What a minibinder needs on the DNA specificity domain of a type I restriction enzyme

The surface to be covered is mixed: the exposed edge of a strand, oily patches on helices, and a loop rich in valine and proline, with charged residues scattered between them. It belongs to a type I restriction modification DNA specificity domain-containing protein from Gammaproteobacteria. The binder is an 88-residue minibinder. Structures and outcomes alike are computed by a prediction model, not measured.

Target sequence: MVDNGVPYIQATHIKNGRVNFDDGYFVTKSWSNKKHKSILMAGDVLIVQTGAGTGDIGLVTEFEQGYNCHALIILQPMGEVIDGSYLSLILRSAYGQSVLYSIRTGGMHPHLNCSEVKFVKIPVPSLEEQRAIYDFVLKINDVYSRLMDVTTKQIALMQERRTALISAAVTGKIDLRGWTQPAEEAAE
Starting design: GPGVRIRSEEGESEWPLDRVSGAREAAEIITEDHPALRRILDRLRRLADGDTSEEARIKILAILLYLGIELSPDELEALADALEAADD

Computed backbone of the complex, before any changes:
């Protein structure tokens, strides 16, 4: 039986821009309260500070509110200047990752100093624009997922048809001597 | 005031978020993340808006709708008309 405690988030739980608490450890509520500076709030953005995943980004949602974490950089939006969803998006972009990579230290044991993160430059439009940009990216990601799903199904269908055709030829049901290569189609 | 409070086991600091650039720069950053998809969607939209046969336009609009892209009322009407004709 798994005890109910406070989920303890580690670098390995930061995946695909989110916090995925699978097979993680729990801490007691008393211990978590003593470590209150690492208690997560919805809208926080986590950065993996050390190790193989240094620079990985995770957005804390309402689902992970009140969780605790181990050795992560916590970016807490203050006031109404920047939205956590937008901040995570910009930091996960190729631009954001490139800038975070440029401030890394240590060769074999990479490390991000939270004191260096404050010098990173990112675009900060109005909150209304931030929300519009985030909503647009969600739409684009959904379109991409649907396109990849259709393509994957078409490839599987073509492979199944090819297998059936080969099987029929092997059993002598189709005479292949009359077939021509389709790759000889002219550009005209 | 501060834009982001940075917390870690090493301490706390503030990231004031210099007021640099607006939506255009952010959109350019976002577009760079999805260049192939963006180019495909842009090409499909240009073909649908351009001088192409109505049959080809209908197919492109159906693809865009399936992909979750918003269509104009006129575009939706064109799809509806094509579906009625196909019932014949």
């Amino acid at each position: 039986m798994v005890d109910n405690g406070v989920p303890y988030i580690q670098a390995t739980h930061i995946k695909n821009g989110r916090v995925n608490f699978d097979d993680g450890y729990f801490v007691t509520k008393s211990w978590s309260n003593k470590k209150h500076k690492s208690i997560l709030m919805a809208g926080d953005v986590l950065i993996v500070q050390t190790g193989a995943g240094t620079g990985d980004i995770g957005l804390v949602t309402e689902f992970e509110q009140g969780y605790n974490c181990h050795a992560l950089i916590i970016l807490q939006p203050m006031g109404e200047v920047i939205d956590g969803s937008y901040l995570s998006l910009i930091l996960r972009s190729a631009y954001g990752q490139s800038v975070l990579y440029s401030i890394r230290t240590g060769g074999m044991h990479p490390h991000l100093n939270c004191s260096e993160v404050k010098f990173v430059k990112i675009p900060v439009p109005s909150l209304e624009e931030q929300r519009a940009i985030y909503d647009f990216v969600l739409k684009i990601n959904d379109v991409y997922s649907r396109l990849m799903d259709v393509t994957t199904k078409q490839i599987a269908l073509m492979q199944e048809r090819r297998t059936a055709l080969i099987s029929a030829a092997v059993t002598g049901k189709i005479d292949l001597r009359g077939w021509t290569q389709p790759a000889e189609e002219a550009a005209e | 005031g501060p834009g982001v409070r940075i917390r870690s086991e090493e301490g706390e600091s503030e990231w004031p978020l210099d007021r640099v650039s607006g939506a255009r720069e952010a959109a350019e950053i976002i577009t760079e993340d999805h260049p192939a998809l963006r180019r495909i969607l842009d090409r499909l939209r240009r073909l649908a808006d351009g001088d192409t046969s109505e049959e080809a336009r209908i197919k492109i609009l159906a693809i865009l709708l399936y992909l979750g892209i918003e269509l104009s009322p006129d575009e939706l009407e064109a799809l509806a008309d094509a579906l009625e004709a196909a019932d014949d």

In the starting model, the binder's first strand pairs by backbone with the target's Ile74, Gln76 and Met78. Binder Trp15 lies among target Leu87, Val117, Lys118, Val120 and Ile122, and the binder's first helix rests on Tyr95 and Pro123. Each step below tests replacements on the working design, the best one so far.

What does Glu9→Asp do? In a loop after the first strand, Glu9 packs against target Ala71 and its side chain hydrogen-bonds to that residue's backbone.

Computed binding stays level, so the working design keeps Glu9. Asp9 has only a slight contact with Ala71, probably because its side chain is shorter, and the model charges little for the loss.

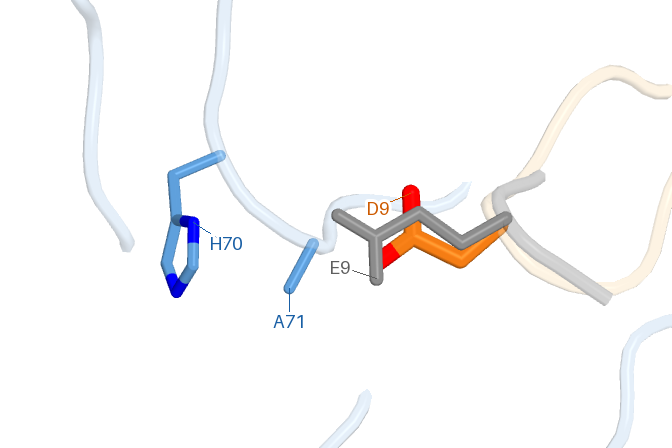
Close-up of Glu9→Asp, with the old side chain gray, the new one orange, and the target's His70 and Ala71 blue. Only one of the repeated predictions is pictured each time, with dashes for its possible hydrogen bonds; the discussion ignores those that don't recur across predictions.

What follows from Tyr66→Phe/Ile69→Ala on the third helix? Tyr66 is only marginally near target Arg146, and Ile69 has no lasting contact.

The pair neither boosts nor diminishes predicted binding, and it is not carried forward. The model cannot place either new side chain with confidence. The likely reason is that the old ones had little contact to lose in this pose.

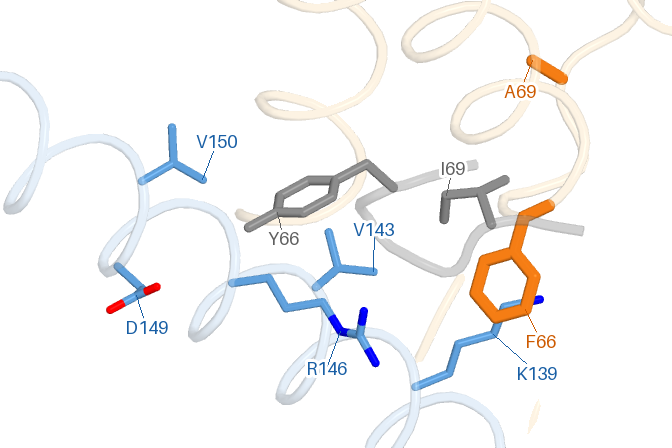
Close-up of Tyr66→Phe/Ile69→Ala laid onto the earlier design's pose, with target Lys139, Val143, Arg146, Asp149 and Val150.

Does the strand need its charge at Arg5→Gln/Ile69→Tyr? Arg5 pairs by backbone with target Gln76 and packs on Met78, while Ile69 still touches nothing steadily.

In silico, the variant performs about as well as the working design, which stays unchanged. The binder shifts, yet Gln5 keeps both of Arg5's contacts and Tyr69 finds none. Backbone pairing does not depend on a charged side chain, which may be why the swap is tolerated.

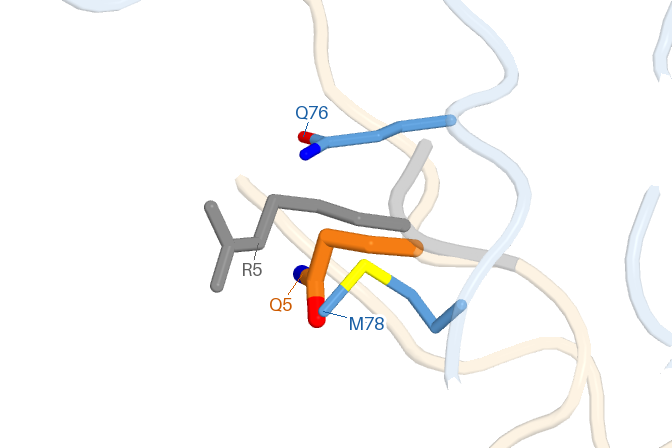
Close-up of Arg5→Gln, with target Gln76 and Met78.

How does the loop take Ser21→Val? Ser21 meets target Val124 through a backbone-to-backbone hydrogen bond.

The predicted stability of the complex hardly changes, and Ser21 stays. Val21 has no confidently modelled position, so the contacts offer no explanation.

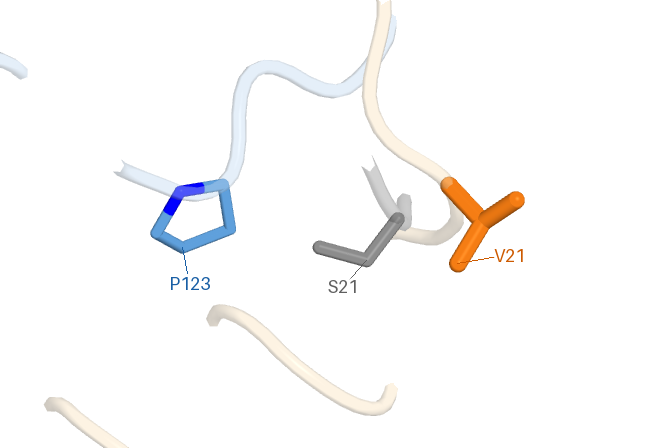
Close-up of Ser21→Val, with target Pro123.

What if an acid gives way to an oily residue, in Glu12→Leu/Ile69→His? Glu12, on the second strand, comes only loosely near target Lys37, and Ile69 has no steady partner.

Computed binding is essentially unchanged, and neither replacement is kept. Leu12 and His69 make no steady contact. As the binder shifts, Arg5 packs on Gln76 and Ile40 on Tyr144, but Ser8 leaves Ile73 and Cys114, and Glu10 loses its hydrogen bond to His111. These gains and losses may roughly cancel.

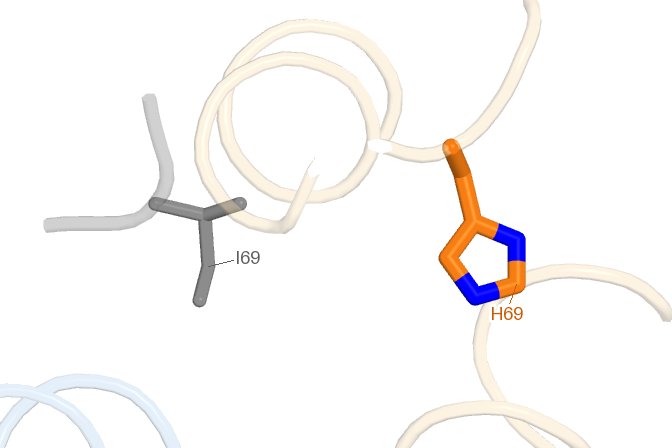
Close-up of Ile69→His, with the old binder laid onto the new pose and no target residue close enough to be drawn.

Can a smaller ring serve at Trp15→Tyr? Besides its packing, Trp15's side chain hydrogen-bonds to the backbone of target Lys118 and Val120.

The replacement ranks level with the working design, which retains Trp15. Tyr15 still packs on Lys118 and Val120 and bonds to Val120's backbone, but it gives up Leu87, Val117 and Ile122. Ile6 and Ser8 also lose contacts as the binder shifts. Tyrosine is aromatic too, and what it keeps may be enough for the model.

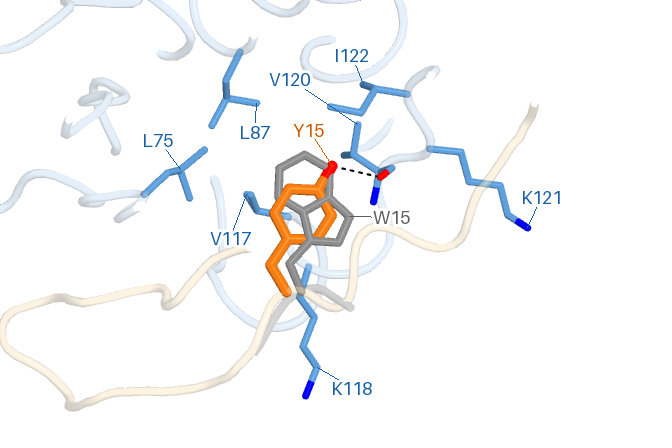
Close-up of Trp15→Tyr, with target Leu75, Leu87, Val117, Lys118, Val120, Lys121 and Ile122.

What happens with Ala23→Asp, at the start of the first helix? Ala23 packs on target Glu129.

Computed binding goes up by a large margin, and Asp23 joins the working design. Asp23 itself has no steady target contact. The binder shifts, Ile30 now packs on Tyr95, and His34 packs on Ala94 and hydrogen-bonds to its backbone, while Trp15 loses its bond to Lys118. An acid has no obvious attraction to Glu129, so the benefit probably comes through the new pose, though the contacts do not fully explain its size.

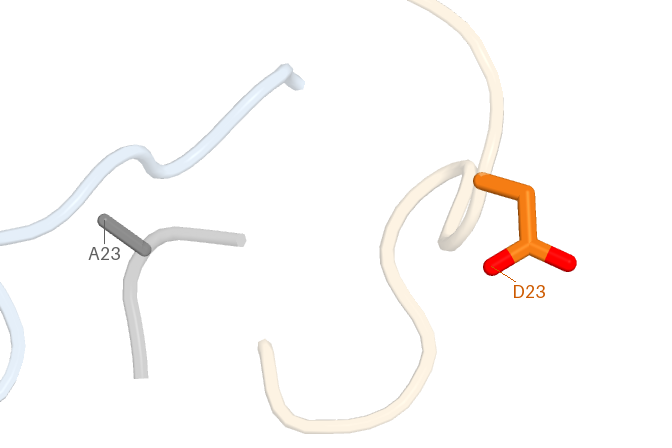
Close-up of Ala23→Asp, with the old binder laid onto the new pose and no target residue close enough to be drawn.

And Asp23→Ala/Arg57→Ser? Asp23 touches nothing steadily, while Arg57, on the third helix, forms a salt bridge with target Glu129.

This pair is predicted to stabilize the complex further, a plain gain, and both replacements are carried forward. Ala23 now makes a backbone hydrogen bond to Glu129, and Val20 pairs with Val124 and packs on Pro125. Ser57 has no steady contact, Glu10 loses His111, and His34 loses Ala94. The salt bridge is evidently dispensable in the model, but this step cannot say which replacement helps.

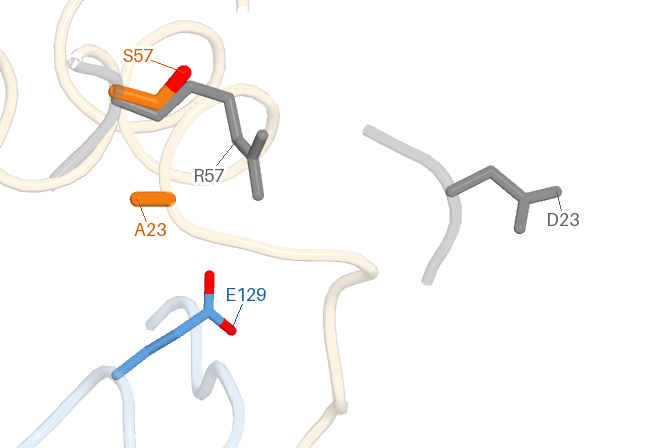
Close-up of Asp23→Ala/Arg57→Ser, with the old binder laid onto the new pose and target Glu129.

What does added bulk bring in Arg19→Ile/Ala62→Tyr? Arg19's side chain hydrogen-bonds to the backbone of target Pro125, and Ala62, on the third helix, packs on Ile133 and Phe136.

The variant underperforms in silico, and the working design stands. Ile19 packs on Val124, and Tyr62 adds Val137 to Ala62's partners, but Tyr66 no longer packs on Asn141. Tyrosine is much larger than alanine and may crowd this spot, though the two replacements cannot be separated.

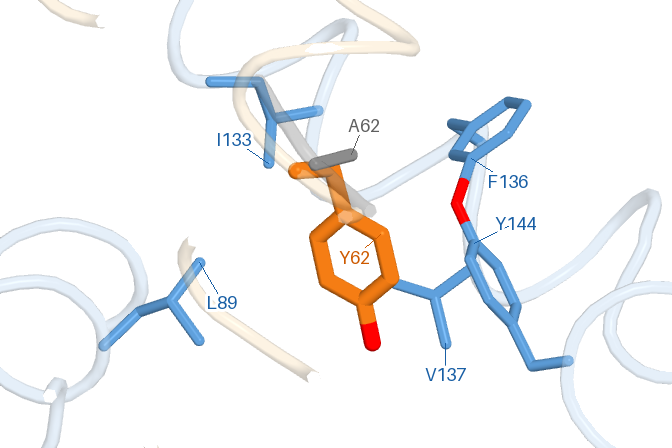
Close-up of Ala62→Tyr, with the old binder laid onto the new pose and target Leu89, Ile133, Phe136, Val137 and Tyr144.

How does Glu14→Tyr/Arg19→Asn fare? Glu14 only grazes target Lys118, and Arg19 holds Pro125 as before.

Predicted binding barely moves, and the pair is left out. Tyr14 still only grazes Lys118. Asn19 and Ser21 now pair by backbone with Val124, and Leu65 packs on Ile90, while Val20 loses its own pairing and its packing on Pro123 and Pro125. The loop seems to trade one set of contacts for another.

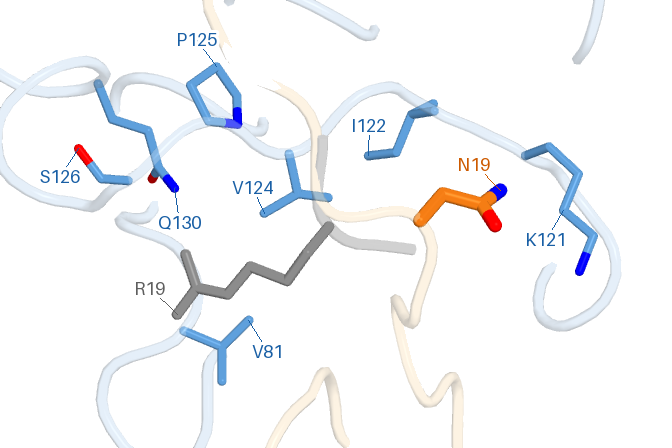
Close-up of Arg19→Asn, with target Val81, Lys121, Ile122, Val124, Pro125, Ser126 and Gln130.

Is a charge swap useful at Glu54→Arg? On the third helix, Glu54 sits near target Glu129, which carries the same charge.

The model sees no real difference, and Glu54 remains. Arg54 forms salt bridges with Glu128 and Glu129 and packs on the latter. The charges now match, but the cost of stripping water from them may offset the gain.

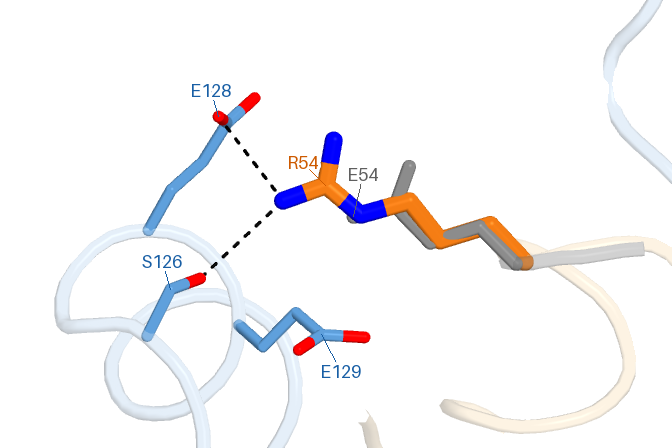
Close-up of Glu54→Arg, with target Ser126, Glu128 and Glu129.

What of Ser13→Val/Tyr66→His? Ser13 lightly touches target Cys114 and Lys118. In the present pose, Tyr66 packs on Val137, Ile140 and Asn141 and hydrogen-bonds to Asn141.

Computed binding is flat, so both old residues stay. Val13 packs on Cys114 and Lys118, while Ser8 leaves Cys114. His66 loses only Val137, perhaps because it too is aromatic and polar.

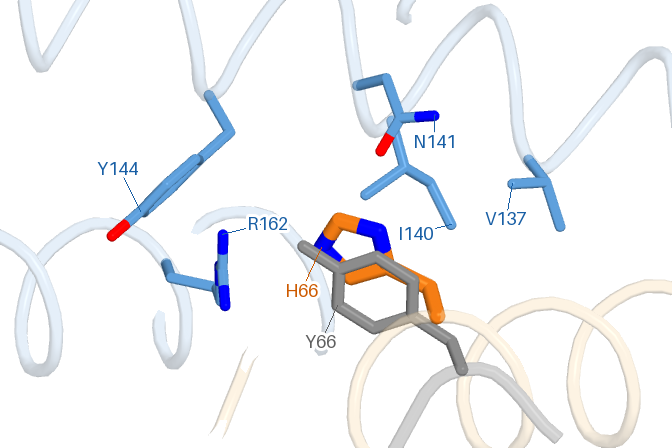
Close-up of Tyr66→His, with target Val137, Ile140, Asn141, Tyr144 and Arg162.

Does an extra acid help in Ser8→Asp/Glu70→Gln? Ser8 packs on target Cys114, and Glu70 has no steady contact.

The variant is predicted to bind about as well as the working design, which is kept. Asp8 stays on Cys114 and hydrogen-bonds to Gln49, but Glu10 loses its own bond to Gln49. One acid seems to stand in for another. Gln70 only skims Asn141 and Tyr144.

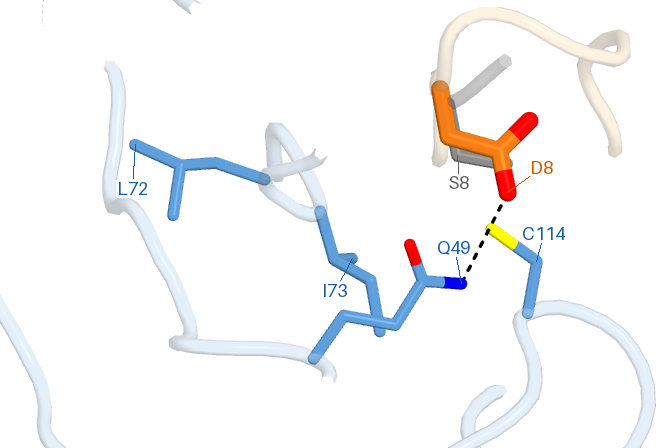
Close-up of Ser8→Asp, with target Gln49, Leu72, Ile73 and Cys114.

Can the first strand spare its busiest side chain, in Arg7→Tyr/Ser8→Thr? Arg7 forms a salt bridge with target Asp44, hydrogen-bonds to Gln76 and to the backbone of Lys37 and Ile39, and pairs by backbone with Ile74, on which it also packs. Ser8 packs on Cys114.

The complex is predicted to be neither stabilized nor destabilized to any real extent, and Arg7 and Ser8 remain. Tyr7 keeps the pairing and packs on Lys37, Ser38 and Ile74, Thr8 reaches Ile73 as well as Cys114, and Glu12 gains a salt bridge with Lys37. Aromatic packing and the new charge pair may make up for what Arg7 gave.

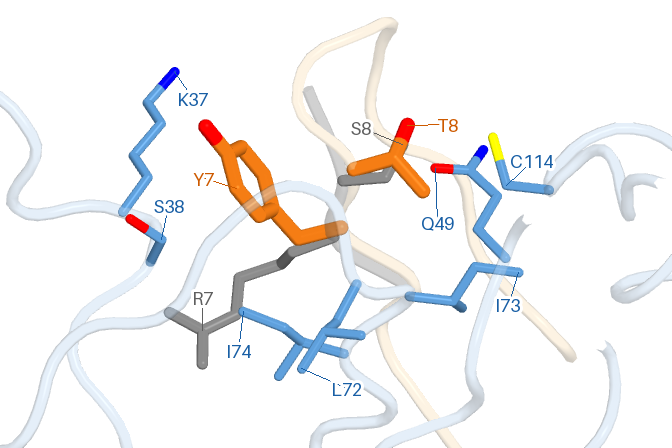
Close-up of Arg7→Tyr/Ser8→Thr, with target Lys37, Ser38, Gln49, Leu72, Ile73, Ile74 and Cys114.

What does Glu10→Val/Ile30→Trp change? Glu10 hydrogen-bonds to target Gln49, and Ile30, on the first helix, packs on Tyr95 and Pro123.

The pair is predicted to diminish binding, and the working design keeps Glu10 and Ile30. Val10 has no steady contact. Trp30 packs on Ile90, Ser93 and Tyr95, and Tyr66 gains Tyr144, but Trp15 loses Leu87, Leu17 loses Ile122 and Ile29 loses Tyr95. The larger Trp30 may push its neighbors away, though the loss of Glu10 could also matter.

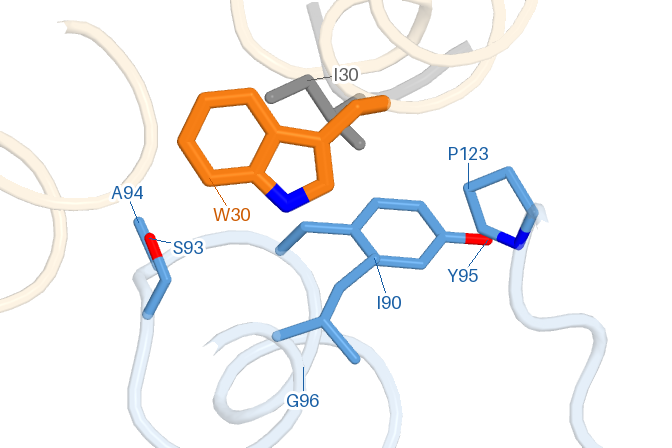
Close-up of Ile30→Trp, with target Ile90, Ser93, Ala94, Tyr95, Gly96 and Pro123.

The best design overall is the one carrying Ala23 and Ser57, predicted to bind far better than the start. Because position 23 has returned to alanine, Arg57→Ser is its only net change.

Final design: GPGVRIRSEEGESEWPLDRVSGAREAAEIITEDHPALRRILDRLRRLADGDTSEEASIKILAILLYLGIELSPDELEALADALEAADD

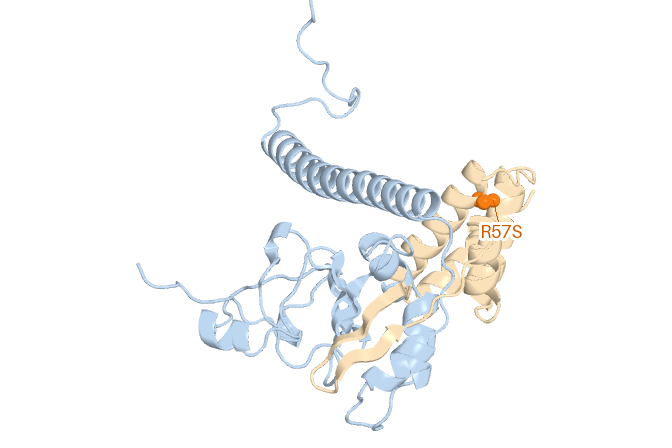
The whole final complex, with the target pale blue, the binder pale orange, and the side chain that differs from the start, Ser57, as orange spheres.

What, then, do the predictions favor on this target? Along the strand edge, they favor backbone pairing from Gly3, Arg5 and Arg7, with some freedom in the side chains at 5 and 7. Near Val117 to Ile122, they favor a large aromatic at 15; Trp makes more contacts, but Tyr ranks level. Against Tyr95 and Pro123, the first helix presents medium-sized oily side chains, Ile29 and Ile30, and a bulkier residue at 30 is a doubtful choice, since Trp was tried only alongside the loss of Glu10.

The third helix lies on target Ile133 and Phe136 through Ile58, Ala62 and Ile63. A small residue at 62 looks safer than Tyr, again with doubt, because Arg19 changed too. Position 66 suits a polar aromatic. Ile69 now packs on Leu89 and Arg92, so its earlier neutral replacements, tried when it touched nothing, do not show that it can be spared.

Small, uncharged Ser57 is the clearest preference, though its lack of contacts leaves the reason open. Salt bridges to Glu129 are a poor goal in themselves: Arg54 gains one without benefit, and the best design does without Arg57's. Asp23 helps the starting design, but it has not been tried together with Ser57.